Engineer: This site on a glycoside hydrolase family 15 protein from Actinomycetes mixes positively charged arginines with aromatic and aliphatic side chains. How does a 63-residue minibinder meet a surface that is both charged and greasy?

The target: MLGRARPGHRPLRARPDPEPRLGRRRPARWRSARAQVRDFVETRCFSSVHQCYTRSADSSELDAAVLLGLLHGYARPGDPRMRATVDAVARELRHGPFVDRYSGEDGLRGSEGAFLACSFWLAECLARTGRLDEATALMDDLVGLANDVGLYGEEIDPATGAFLGNLPQGLSHLALISAARAIDSIAEAADG

The starting binder: DDDDDDDEYDEDDEEEEELEDLIDAAALRLLRGIKSGKVDSPKFVVQYFEAYAIYYYINTRHH

Predicted structure:
Amino acid sequence: MLGRARPGHRPLRARPDPEPRLGRRRPARWRSARAQVRDFVETRCFSSVHQCYTRSADSSELDAAVLLGLLHGYARPGDPRMRATVDAVARELRHGPFVDRYSGEDGLRGSEGAFLACSFWLAECLARTGRLDEATALMDDLVGLANDVGLYGEEIDPATGAFLGNLPQGLSHLALISAARAIDSIAEAADG
Amino acid sequence: DDDDDDDEYDEDDEEEEELEDLIDAAALRLLRGIKSGKVDSPKFVVQYFEAYAIYYYINTRHH
């Protein structure tokens, strides 16, 4: 995954010296915005009590959306803190096939289909962290529920494919597709 | 210490990597919040992870 690394070149018009033209990065003291944000998240946004990344600095509040960091490249599947986060979300926010967005926010569970995204995020995280049987069982339950009530059909306009709500609803549909693809790909590798 | 004046020139060079720029823009917004101490908003960290999700989904739609 080198391609997502960096542009490689910074328009460095700092005053000092022209640096050598080797396409190389500056030493470890160089901080990009991403590196500085990562340092802050790792030092201020991880709860040792819950063993989980938190929604904001110095908070102990869980938010299932922190799973997006694993799914989309903030952290690798082998990262111990992200594995602990998956465990914490599954322990603290999951009730059967449903995953609450926040601890103590049960009212949000009644919103249309938007909360299934959290369950799909967890299913994919389980698959990617080596818990394929758990991921498959959860995904089977979720697909059965979605077929029963047509939840994701109401979030996506079936005539146009357009998202009908805000960004979290769009993420629900994409989260289902992503989880299904990950599970299929990992299951095929295990069979082959 | 004084690298802050010379980098307005880079937008043109990185237009072909617009998706990476989405993550960098989100990181810069959060970094401003970090530097100003405004880090206790209820969704501060989650907004960053959501920007990663948008980047990923757009990138995997492939264009």

Analyst: All structures and binding effects here are computed, not measured. At the start, the binder has no reliable placement on the target. Each round changes the parent sequence, meaning the best design so far.

Engineer: What does valine in place of Ile34 do, in the binder's first helix?

Analyst: Predicted binding is weaker. Neither version docks convincingly, so contacts cannot say why.

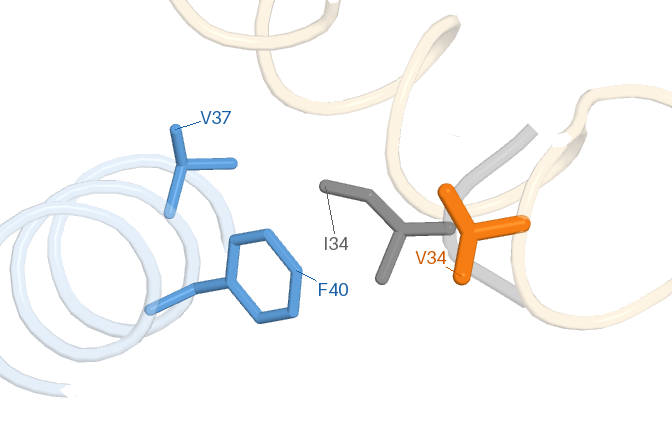
Valine in place of Ile34, with the old side chain gray, the new one orange, and target Val37 and Phe40 blue. The close-ups each come from a single predicted structure, whose polar contacts are dashed; the description keeps to bonds found in a majority of the models.

Engineer: And asparagine in place of loop residue Asp6, with serine in place of Phe44 in the second helix?

Analyst: Computed binding goes down, again without a trustworthy interface to interpret.

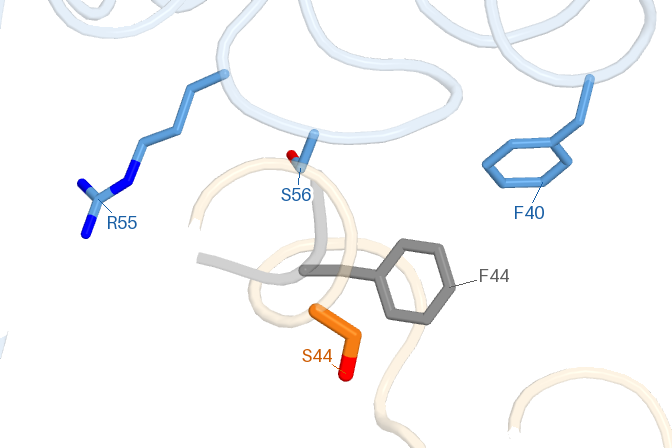
Serine in place of Phe44, with target Phe40, Arg55 and Ser56.

Engineer: Glutamate in place of Phe44 and leucine in place of Ala53, both in the second helix?

Analyst: The pair comes out behind in the prediction. Placement stays uncertain, and the starting binder remains the parent sequence.

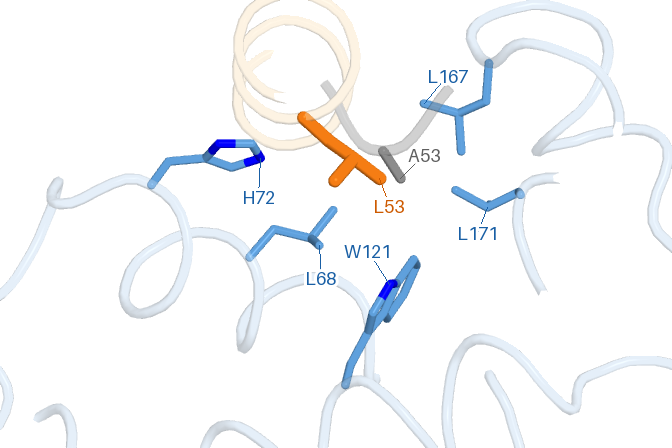
Leucine in place of Ala53, with target Leu68, His72 and Trp121.

Engineer: What about asparagine in place of Asp13, leucine in place of Ile23, aspartate in place of Lys43 and phenylalanine in place of Tyr48?

Analyst: Predicted binding is stronger, and all four carry forward. The binder now docks, with second-helix Phe48 against target Arg34, Val37, Arg38, Val41 and Tyr74. Losing the hydroxyl may suit that partly greasy patch, but no change is isolated. First-helix Asn13 and Leu23 make no lasting contact, and loop residue Asp43 sits near target Asp63, a like charge.

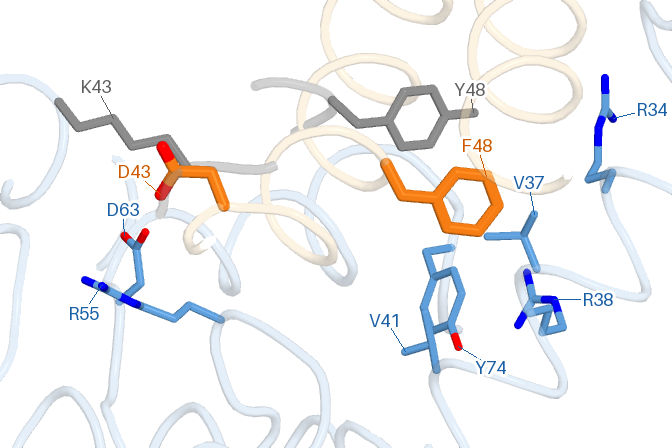
Phenylalanine in place of Tyr48 and aspartate in place of Lys43, with target Val37, Val41, Asp63 and Tyr74.

Engineer: Glutamine in place of Glu17, arginine in place of Tyr56 and methionine in place of His62?

Analyst: Computed binding goes up, making this the parent sequence. In the second helix, Tyr56 only grazes target His72, whereas Arg56 hydrogen-bonds to the backbone of target Leu71. That bond may outweigh repulsion from nearby target Arg128. Gln17 and Met62 have no consistent partners, though they could contribute indirectly.

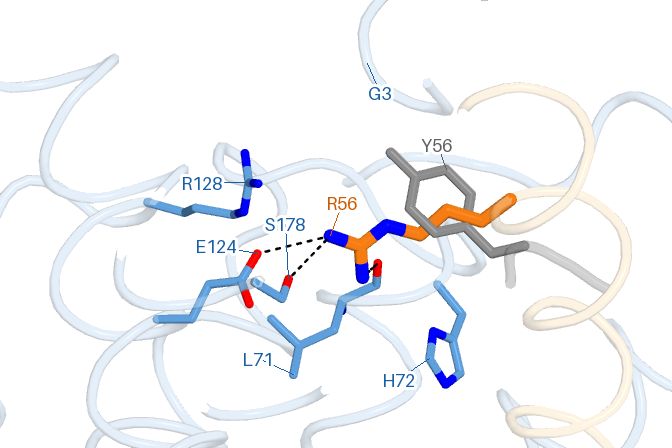
Arginine in place of Tyr56, with target Leu71, His72 and Arg128.

Engineer: Leucine in place of Ala27, in the first helix?

Analyst: This is expected to be a stronger binder, and it is kept. Alanine touches target Ala33 and Arg34; leucine lies against Ala33 and Trp30. Binder Glu20 and Asp24 also gain contacts with that tryptophan, and binder Leu31 meets target Val37. The larger hydrophobic side chain seems to seat the helix better.

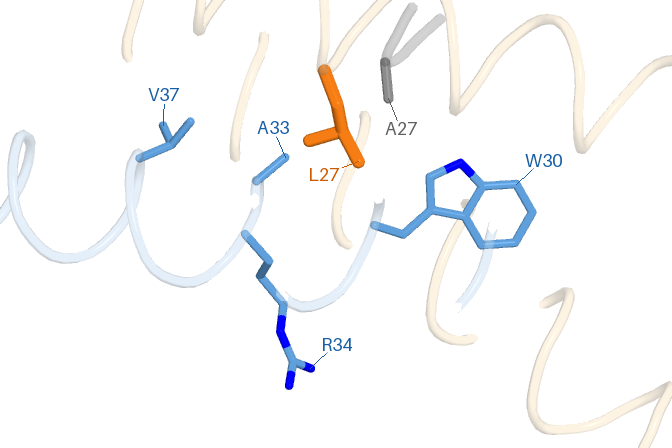
Leucine in place of Ala27, with target Trp30, Ala33 and Arg34.

Engineer: Histidine in place of Phe48 and tryptophan in place of Phe49?

Analyst: Predicted binding is far weaker, and the docking becomes unreliable. In the parent sequence, Phe48 covers the patch around target Val37, while Phe49 nestles against target Val66, Leu68, Gly69 and Tyr74. Histidine's polarity, tryptophan's bulk or both could be responsible.

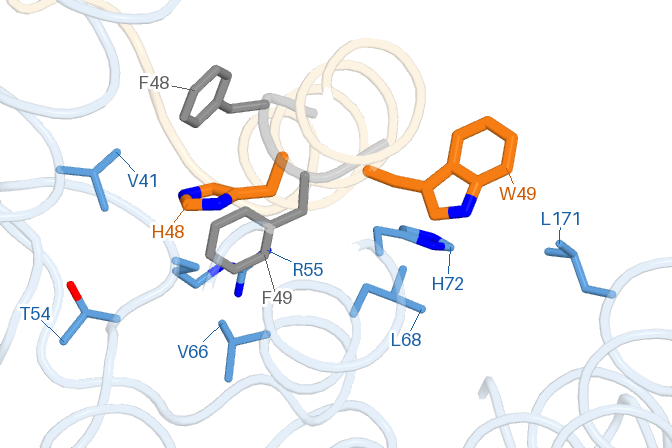
Histidine in place of Phe48 and tryptophan in place of Phe49, overlaid on the earlier pose with target Val41, Val66 and Leu68.

Engineer: Arginine in place of Lys35, leucine in place of Ser41 and isoleucine in place of Ala53?

Analyst: Computed binding drops sharply, leaving no dependable placement. Beforehand, Lys35 has no steady partner, loop residue Ser41 brushes target Arg55 and Ser56, and Ala53 rests on target His72. Isoleucine may crowd that histidine, though the changes cannot be separated.

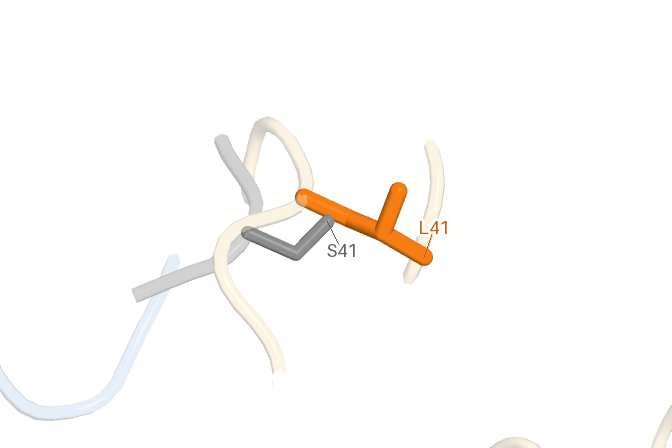
Leucine in place of Ser41, overlaid on the earlier pose, with no target residue close enough to draw.

Engineer: Glutamate in place of Leu31, asparagine in place of Val46 and lysine in place of Ala53?

Analyst: These come out behind in the prediction. Leu31 reaches target Ala33, Gln36 and Val37, but glutamate keeps only Ala33. Asn46 and Lys53 retain the contacts with target Ala65 and His72, respectively. Polar groups probably suit these packing positions less well, despite added contacts elsewhere with target Trp30 and Pro27.

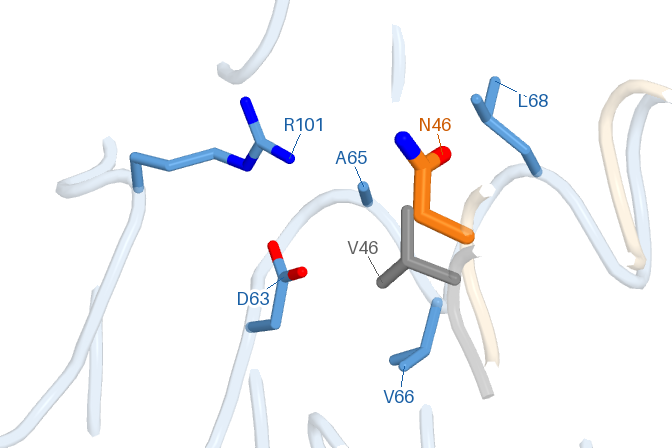
Asparagine in place of Val46, with target Asp63, Ala65 and Val66.

Engineer: Isoleucine in place of Leu23, arginine in place of Ile34 and phenylalanine in place of Val46?

Analyst: This is expected to be a much weaker binder, with no settled position. In the parent sequence, Leu23 now touches target Trp30, Ile34 meets target Val37 and Phe40, and Val46 meets target Ala65. Charge at 34 or altered shape at the other two could spoil this nonpolar fit.

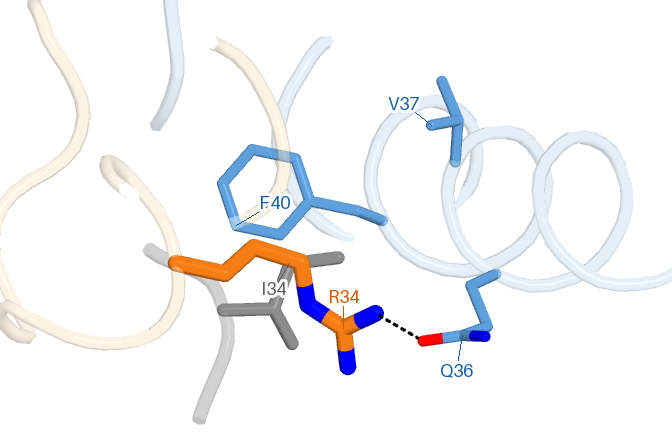
Arginine in place of Ile34, with target Gln36, Val37 and Phe40.

Engineer: Lysine in place of Tyr52, in the second helix?

Analyst: Computed binding goes down steeply. Tyrosine lies against target Arg34, Gly73 and Tyr74; with lysine, no credible complex forms. Trading a broad ring for a positive charge beside an arginine plausibly costs packing and adds repulsion.

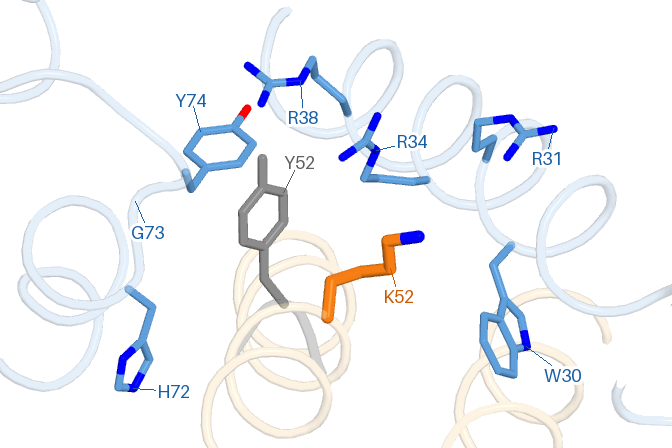
Lysine in place of Tyr52, overlaid on the earlier pose with target Arg34, Gly73 and Tyr74.

Engineer: Alanine in place of Val45, in the same helix?

Analyst: It comes out far behind in the prediction. Valine fits against target Cys45, Thr54 and Arg55 and forms a backbone hydrogen bond with that arginine. Alanine only skims target Val41, Cys45 and Thr54, the bond disappears and the binder shifts. Valine's branches probably hold the backbone in position.

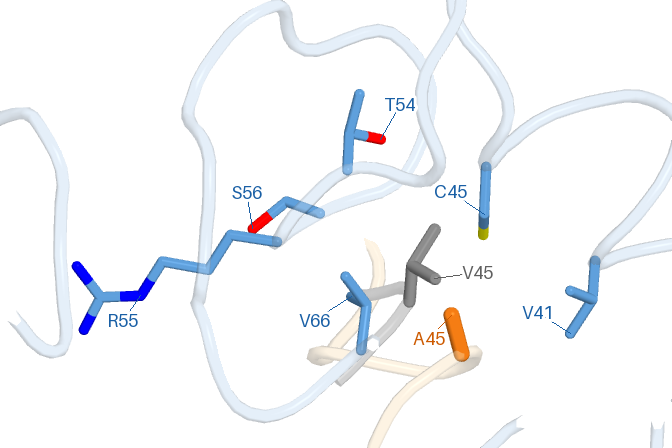
Alanine in place of Val45, with target Cys45, Thr54 and Arg55.

Engineer: Isoleucine in place of Leu27?

Analyst: Predicted binding is weaker. Isoleucine keeps target Ala33 but misses Trp30, suggesting that where the side chain branches matters. Binder Glu20 also loses that tryptophan, and binder Asp43 loses a salt bridge to target Arg101. Gains at target Leu71 and His72 apparently do not compensate.

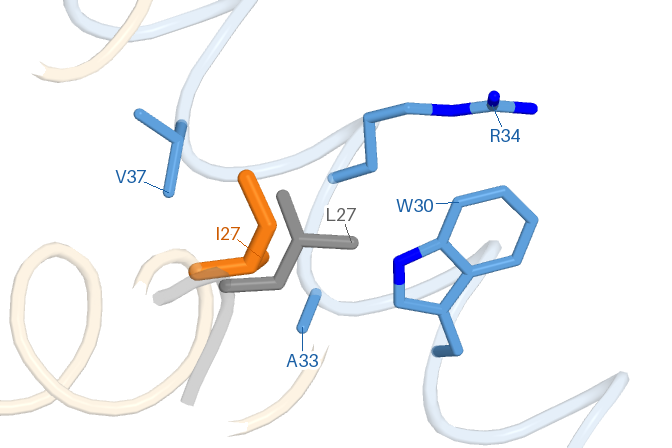
Isoleucine in place of Leu27, with target Trp30 and Ala33.

Engineer: Lysine in place of Glu20, serine in place of Ile34 and histidine in place of Phe49?

Analyst: Computed binding falls a long way, and placement becomes uncertain. Lysine reverses the charge that pairs Glu20 with target Arg26, while serine and histidine make two hydrophobic contacts polar. Any of these could hurt.

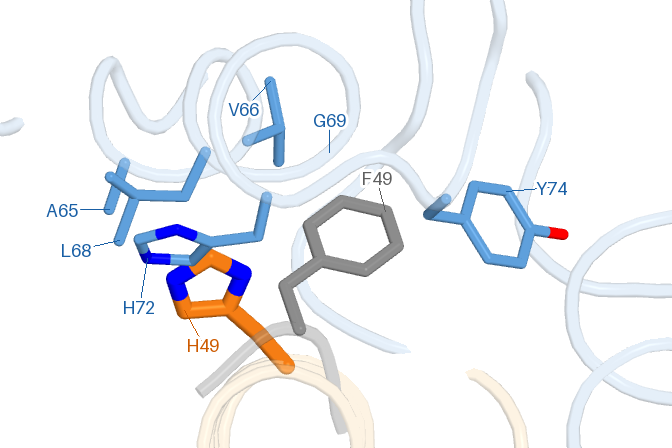
Histidine in place of Phe49, overlaid on the earlier pose with target Val66, Leu68 and Tyr74.

Engineer: Lysine in place of Asp6 and alanine in place of Phe48?

Analyst: The pair comes out ahead in the prediction and is kept. Position 6 has no stable contact either way, and Ala48 only grazes target Val37 and Val41. However, binder Tyr52 gains a hydrogen bond to target Arg34's backbone, binder Glu16 pairs with target Arg21, and binder Leu30 takes over target Val37 from Leu31. Binder Asp43 also leaves target Asp63's like charge. Removing the ring may let the helices resettle, though Lys6 could contribute.

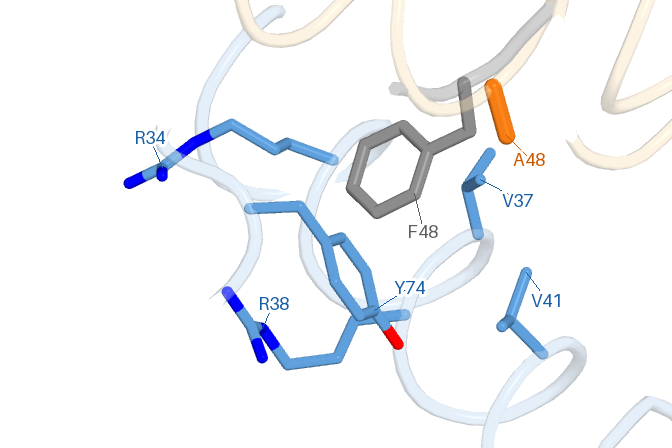
Alanine in place of Phe48, with target Val37, Val41 and Tyr74.

Engineer: Which design is best overall?

Analyst: That one, with a confidently modelled interface and far stronger predicted binding than the start. It carries Lys6, Asn13, Gln17, Leu23, Leu27, Asp43, Ala48, Arg56 and Met62.

Its sequence: DDDDDKDEYDEDNEEEQELEDLLDAALLRLLRGIKSGKVDSPDFVVQAFEAYAIYRYINTRMH

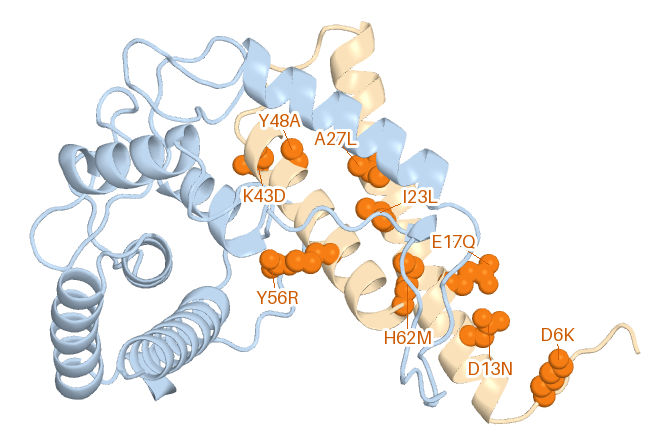
The final complex, target pale blue and binder pale orange, with side chains that differ from the start as orange spheres.

Engineer: So what does this target want?

Analyst: The predictions favor a hydrophobic core with an acidic edge. On the first helix, that means leucine at 27 against target Trp30, nonpolar residues at 23, 30, 31 and 34, and Glu16, Asp21 and Asp24 pairing with target arginines. On the second, they favor valine at 45, supporting a backbone bond, and an aromatic ring at 52. Phe49, small residues at 48 and 53, and Arg56 as a hydrogen-bond donor also fit, though their evidence comes from combined changes.

The clearest things to avoid are isoleucine at 27, alanine at 45 and lysine at 52. More tentatively, the predictions favor keeping polar side chains off the hydrophobic contacts.